Designing a minibinder for a Corynebacterium YbjN domain-containing protein

The target is a YbjN domain-containing protein from an unclassified Corynebacterium.

Target sequence: MDFMRNLKEVIPASLDTIAEVLDEEMLIYQRTTSEGLEVLVVEFESHTVTFAMDEGTLMANAYWRGTPTWEDHVTVMIHVNDWNASMMYPKMTYVEQASLFPNSPESEAVANNLKISVSRWLDVRAGLSFMQAGAFVVTSIDSFVRSMNWLDEQFPELVQWESGDATEQQEGGEQ

Starting binder: MTMREELRELLVERLKEVFGSEEEAREYAATGDGAVVFFLFADRIAYSPAEGNDPPSLVAFLRSIL

Structure prediction before any mutation:
């Protein structure tokens, strides 16, 4: 029972503190291990946010639901650059989807695909207060939602499967 | 109370010192500009050392962005 805590007290940084924030926000999360690092995984309607901590760095990351291809590459570069030039955070980048499945037959199936991600990080070598942890979680989740919505607007054709109604899809029978 | 609600109330308390009125502080915090200010306020708290998030420092920060 930890209902009596000092919000401003700085303690050694831990994902347990992040998990406590998620509990207070009433967000369901899974705790797992990825490449030797413990991660907290929070699923939202259109994307998944991960929190991880490695050697004094607290990180948040999410991938956009759309899947551009190399045919879209110049457009992706322009939009990613525009976001980073105009927004302080999250940092936006893209990778080849195949790089997420190294040495796997699945990588050939996605060889033409790109994935766009957003991330934030915080140096926590000096420790972390609960108030700082809460602020980091809240702002990361909110900014990721904003960046994902922004990406949906830049690539409407890549995400127009369920968000539009039938009239927006222009079913063939109406043309 | 969630962390988002705690941060909102902290913002209102600091805005009260800027505007001189809890009514004005809450009214402002409920606006679209207030939502932007909330984000900047929370971001400042996350990235500043705990001793830099004392009430006078947070009020000075709010004065600097309002």
């Amino acid at each position: 029972m930890d209902f009596m805590r000092n919000l401003k007290e700085v303690i050694p940084a831990s994902l347990d503190t992040i998990a406590e924030v998620l509990d207070e926000e009433m967000l369901i999360y899974q705790r797992t291990t990825s490449e030797g690092l413990e991660v907290l995984v929070v699923e939202f309607e259109s994307h998944t946010v991960t929190f991880a901590m490695d050697e004094g760095t607290l990180m948040a990351n999410a991938y956009w639901r759309g899947t551009p291809t190399w045919e879209d590459h110049v457009t992706v570069m322009i939009h990613v650059n525009d976001w980073n030039a105009s927004m302080m955070y999250p940092k936006m980048t893209y990778v080849e989807q195949a790089s997420l499945f190294p040495n796997s037959p699945e990588s050939e199936a996605v060889a033409n695909n790109l994935k766009i991600s957003v991330s934030r990080w915080l140096d926590v070598r000096a420790g972390l207060s609960f108030m700082q942890a809460g602020a980091f979680v809240v702002t990361s989740i909110d900014s990721f939602v904003r960046s994902m919505n922004w990406l949906d607007e830049q690539f409407p054709e890549l995400v127009q499967w369920e968000s539009g109604d039938a009239t927006e899809q222009q079913e063939g029978g109406e043309q | 109370m969630t962390m988002r609600e705690e941060l909102r109330e902290l913002l209102v308390e600091r805005l009260k010192e800027v505007f001189g009125s809890e009514e004005e502080a809450r009214e402002y915090a409920a606006t679209g500009d207030g939502a932007v200010v909330f984000f900047l306020f929370a971001d400042r708290i996350a990235y500043s050392p705990a001793e830099g998030n004392d009430p006078p420092s947070l009020v000075a920060f709010l004065r600097s962005i309002l």

All structures here are models, and the effects on binding are predictions that no experiment has tested.

1. What does A46L do in binder helix 3? The predicted effect is negative relative to the parent, meaning the best design so far. Ala46 sits against the target's Ala135 and Phe136. Leucine keeps the backbone hydrogen bond to target Gln132 and reaches Leu122, but leaves Ala135, while binder Tyr47 loses its hydrogen bond to the target's Trp121 backbone. The extra bulk may displace its neighbors.

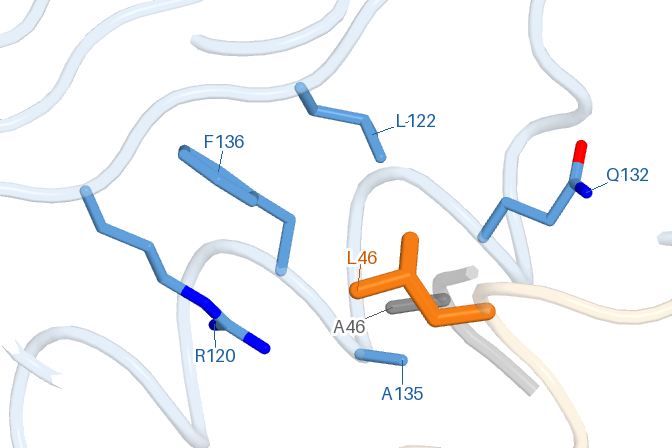
A46L beside Leu122, Gln132, Ala135 and Phe136, with the old side chain gray, the new one orange and target residues blue. Only one of the repeated predictions is pictured each time, with dashes for its possible hydrogen bonds; the text goes by what most predictions agree on, which may be fewer bonds.

2. How does L10F+F38Y fare? This pair has a negative predicted effect. In helix 1, Leu10 only grazes target Met131, whereas phenylalanine lies against the target's Phe3, Met4 and Met131. Position 38 in helix 3 just brushes target Val138 with either ring. The added contacts do not explain the setback, and neither replacement can be singled out.

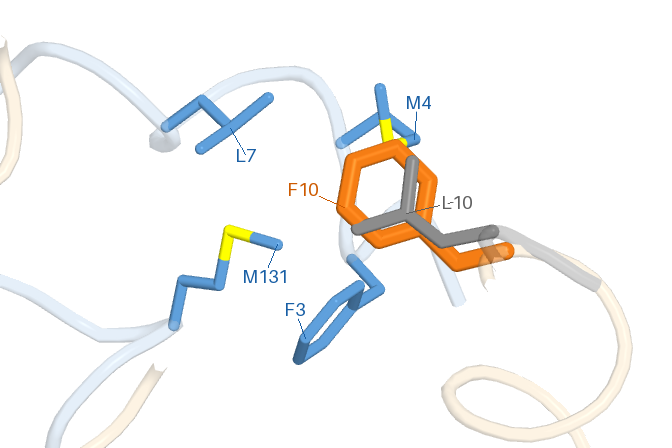
L10F with target Phe3, Met4, Leu7 and Met131.

3. What follows from V36E in helix 3? The predicted effect is positive, and this design becomes the parent. Val36 has no stable partner on the target, but glutamate forms a salt bridge with its Arg146. That charge pairing probably helps, as may new packing of binder Met3 and Leu7 on target Met131.

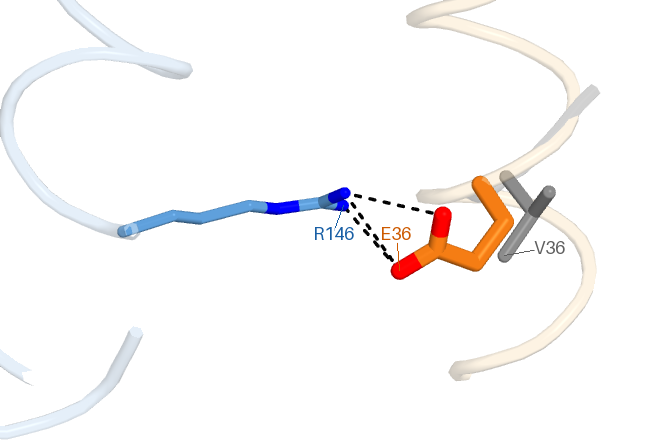
V36E with target Arg146.

4. Does E6Q in helix 1 make a difference? Its predicted effect is neutral, so the parent stays. Glu6 only skims the target's Leu7, and glutamine rests on the target's Phe3. The charge here seems to matter little.

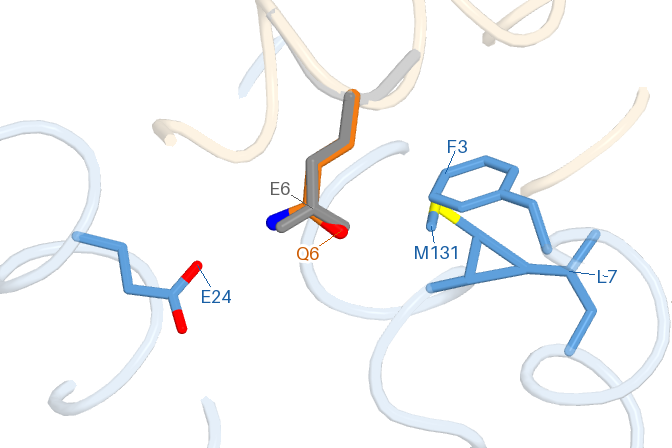
E6Q with target Phe3, Leu7, Glu24 and Met131.

5. What happens with L7H+F38W? The predicted effect is strongly negative, and the binder can no longer be placed reliably. In the parent, binder Leu7 covers target Met131 and Ala135, and Phe38 meets Val138. A polar histidine may suit this nonpolar surface poorly, or tryptophan may be too large; the step cannot separate the two.

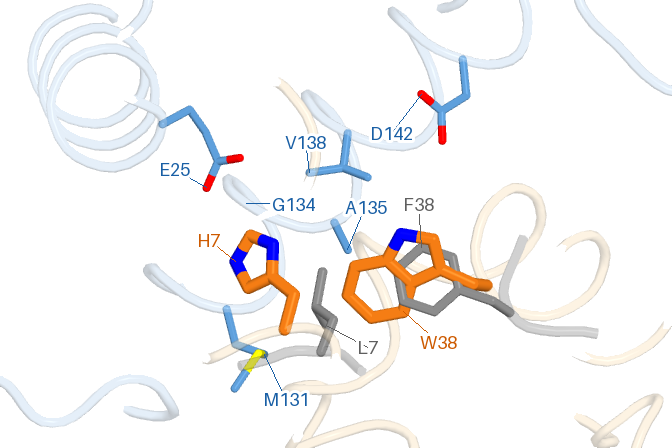
L7H+F38W laid onto the earlier design's pose, near target Met131, Ala135 and Val138.

6. What comes of adding a hydroxyl with F39Y? The predicted effect is negative. Phe39, in helix 3, lies against target Tyr89, Thr139, Asp142 and Ser143. Tyrosine keeps only Asp142 of these and picks up Arg146, while binder Phe38 comes off target Val138. The longer ring probably cannot settle in the same place.

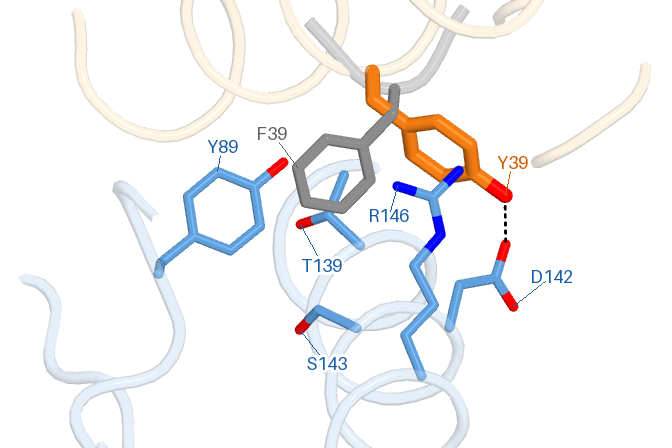
F39Y with target Tyr89, Thr139, Asp142, Ser143 and Arg146.

7. How does the interface respond to I45Q in helix 3? A strongly negative effect is predicted, with no dependable bound arrangement. Ile45 rests on the target's Met131 and Ala135. These nonpolar side chains offer little to glutamine's amide, which suggests that the position needs to be hydrophobic.

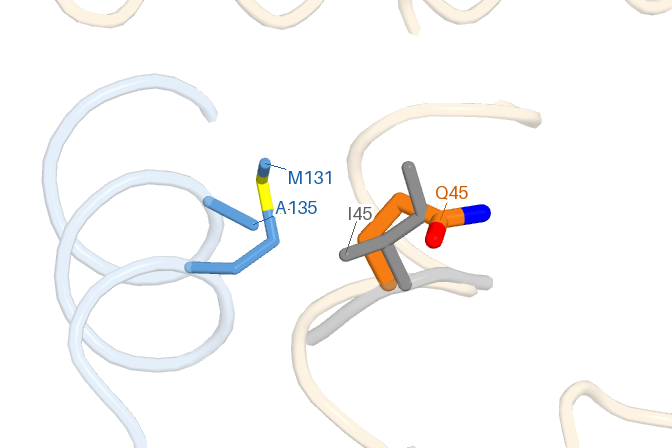
I45Q with target Met131 and Ala135.

8. What about A46T? Here the predicted effect is negative. Threonine reaches target Leu122 and hydrogen bonds to the backbone of Ala135 and Phe136, yet binder Tyr47 stops packing against target Arg120 and Trp121. Both larger residues tried at 46 disturb Tyr47, so alanine's small size is probably its advantage.

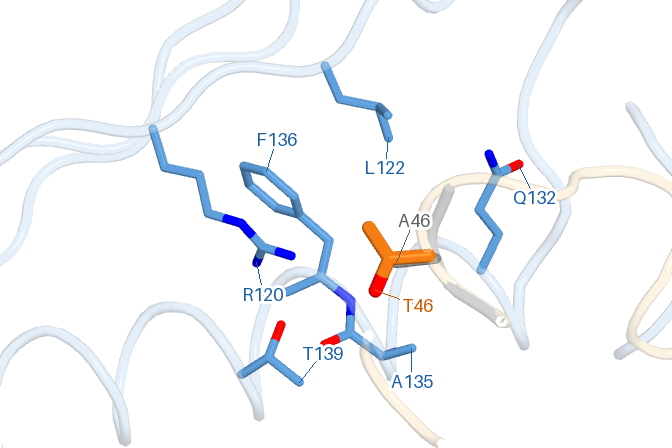
A46T with target Arg120, Leu122, Ala135 and Phe136.

9. What does a charge at position 39, F39E, bring? The predicted effect is neutral, and Phe39 stays. Glutamate gives up the ring's packing on target Thr139, Asp142 and Ser143, but hydrogen bonds to Tyr89 and forms a salt bridge with Arg146. Binder Glu36 loses its own bridge to that arginine, so gains and losses may cancel.

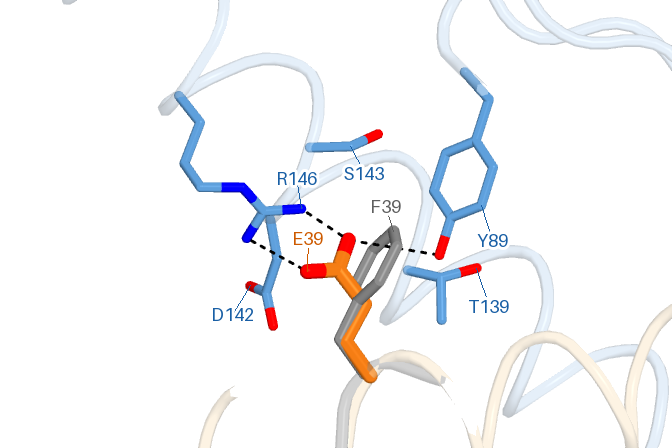
F39E with target Tyr89, Thr139, Asp142, Ser143 and Arg146.

10. Where does P49E in helix 4 lead? It leads to a negative predicted effect. Pro49 leans on target Gln132, which glutamate hardly reaches. Binder Asn53 also leaves target Lys8, and binder Glu6 comes close to the like-charged target Glu24. Losing proline's packing or its rigidity could be responsible.

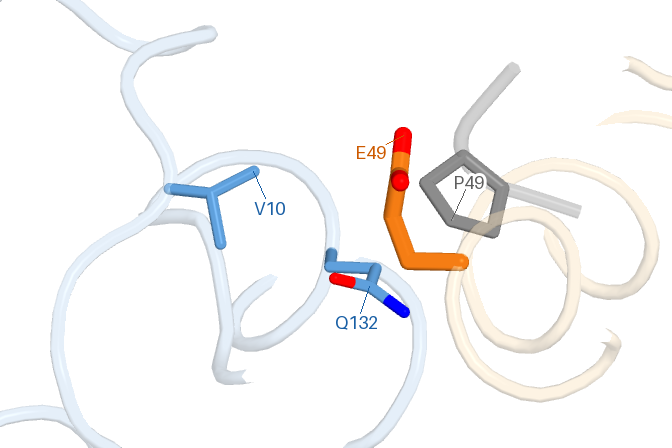
P49E with target Val10 and Gln132.

11. How does D43N+N53H compare with the parent? Its predicted effect is positive, and both replacements are carried forward. In helix 3, Asn43 trades aspartate's salt bridge with target Arg120 for hydrogen bonds to Arg120 and Thr139, still touching Tyr89. In helix 4, His53 contacts target Gln132, where Asn53 touched Lys8. The amide's wider bonding is a plausible benefit, but either replacement could account for the gain.

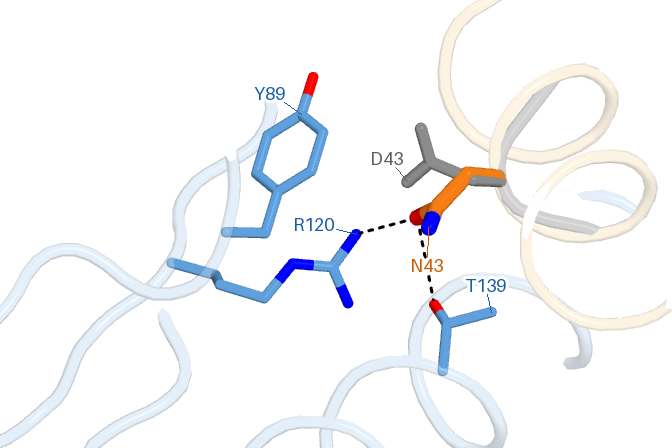
D43N with target Tyr89, Arg120 and Thr139.

12. What does G52L change in helix 4? The predicted effect is positive, giving a new parent. Gly52 makes no lasting contact, whereas leucine lies on target Met131. Binder Glu6 now touches Met131 too and Met3 reaches target Val21, although Ile45 leaves Met131. Covering the methionine with a hydrophobic side chain likely helps, and leucine may also steady the helix.

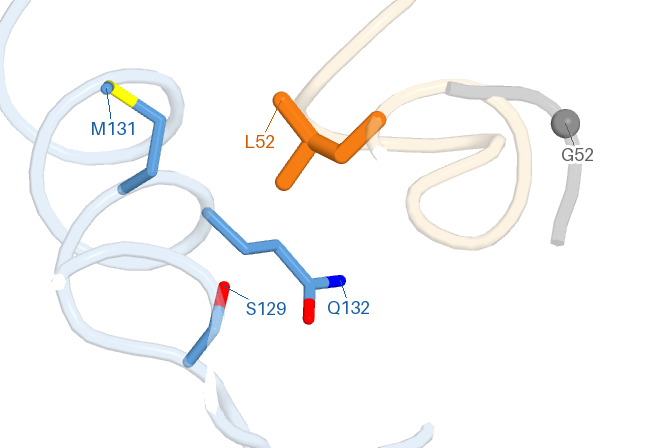
G52L with target Ser129, Met131 and Gln132, the old binder laid onto the new pose.

13. Does E6Q matter in this parent? Once more the predicted effect is neutral, and Glu6 is kept. Glutamate here packs against the target's Leu7 and Met131, while glutamine only brushes that leucine. These contacts apparently contribute little.

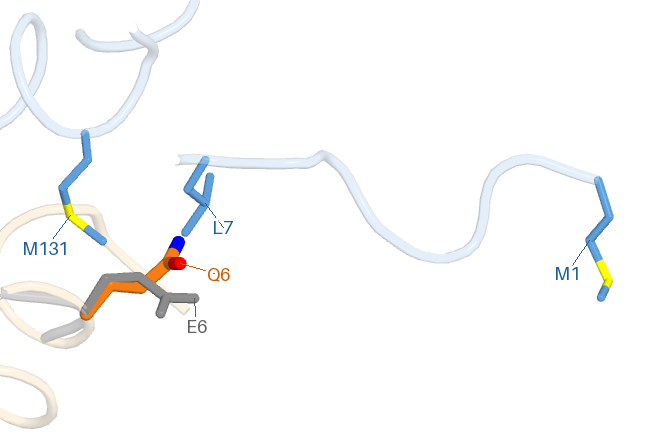
E6Q with target Met1, Leu7 and Met131.

14. What is the result of Y47I in helix 3? The predicted effect is strongly negative. Tyr47 lies against target Tyr89, Arg120 and Leu122, and hydrogen bonds to Arg120 and the Trp121 backbone. Isoleucine retains only the Leu122 contact, and binder Asn43 loses its hydrogen bond to target Thr139. This strand surface appears to call for tyrosine's reach and polar tip.

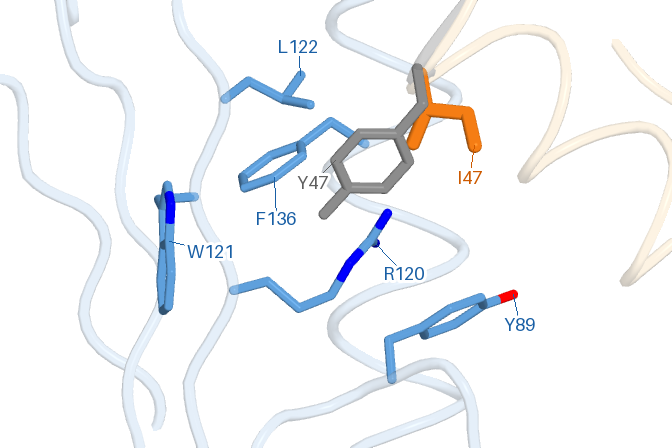
Y47I with target Tyr89, Arg120, Trp121, Leu122 and Phe136.

15. What if E36V restores the starting valine? This has a strongly negative predicted effect and leaves the binder's position uncertain. Valine cannot form the salt bridge to target Arg146, which supports the reading of step 3. The starting design did dock with Val36, however, and the contacts do not explain why this parent is so sensitive.

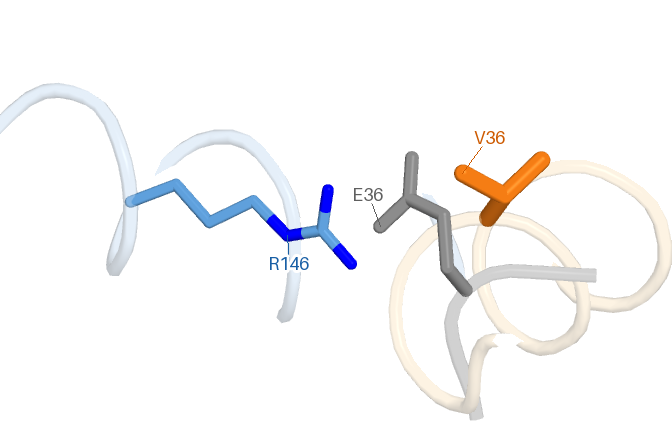
E36V laid onto the earlier design's pose, with target Arg146.

16. What does A35D+N43E do in helix 3? Together they have a neutral predicted effect and are not kept. Position 35 has no steady target contact with either residue. Glu43 forms a salt bridge with target Arg120 and touches Thr139, but lacks asparagine's hydrogen bond to Thr139 and its contact with Tyr89. Binder Tyr47 also loses its bond to the target's Trp121 backbone. The bridge may offset these losses.

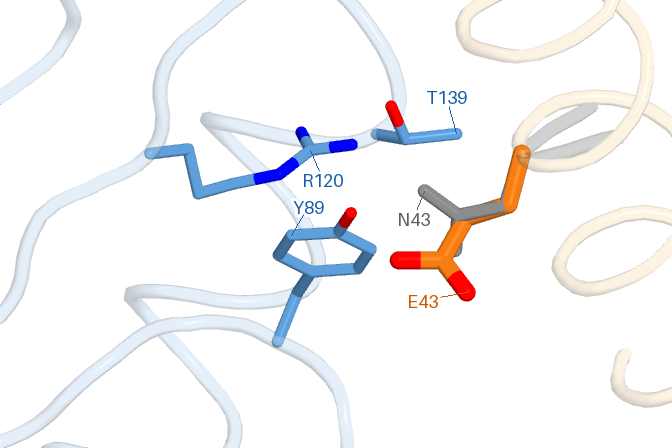
N43E with target Tyr89, Arg120 and Thr139.

The best design is the one from step 12, carrying V36E+D43N+G52L+N53H. It is predicted to bind far better than the starting design, and its interface is modeled with confidence.

Final binder: MTMREELRELLVERLKEVFGSEEEAREYAATGDGAEVFFLFANRIAYSPAELHDPPSLVAFLRSIL

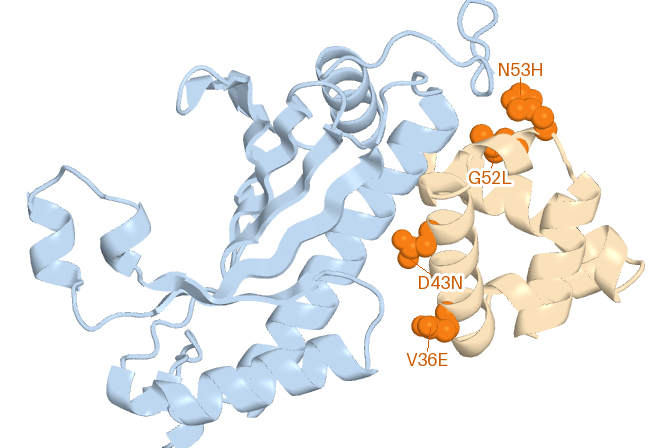
The final complex, with the target pale blue, the binder pale orange and side chains that differ from the start as orange spheres.

For this target, the predictions favor hydrophobic cover over the helix bearing Met131, Ala135 and Val138, supplied by binder Met3, Leu7, Phe38, Ile45 and Leu52. The evidence is clearest for Ile45 and Leu52, since Leu7 and Phe38 change only alongside other residues and Met3 is never varied. They also favor a small alanine at 46, tyrosine at 47 against the target's Arg120 to Leu122 strand, and proline at 49 beside its Gln132.

Around this core, the models prefer glutamate at binder position 36 to pair with target Arg146, and a polar residue at 43 that can bond to target Arg120, with Asn43 and His53 supported only as a pair. Binder Arg4, never varied, bridges to target Asp142. Position 39 accepts phenylalanine or glutamate, and position 6 glutamate or glutamine. The predictions argue most strongly against valine at 36, glutamine at 45, isoleucine at 47 and the L7H+F38W pair. They also disfavor larger residues at 46, tyrosine at 39, glutamate at 49 and L10F+F38Y, even where these add new contacts.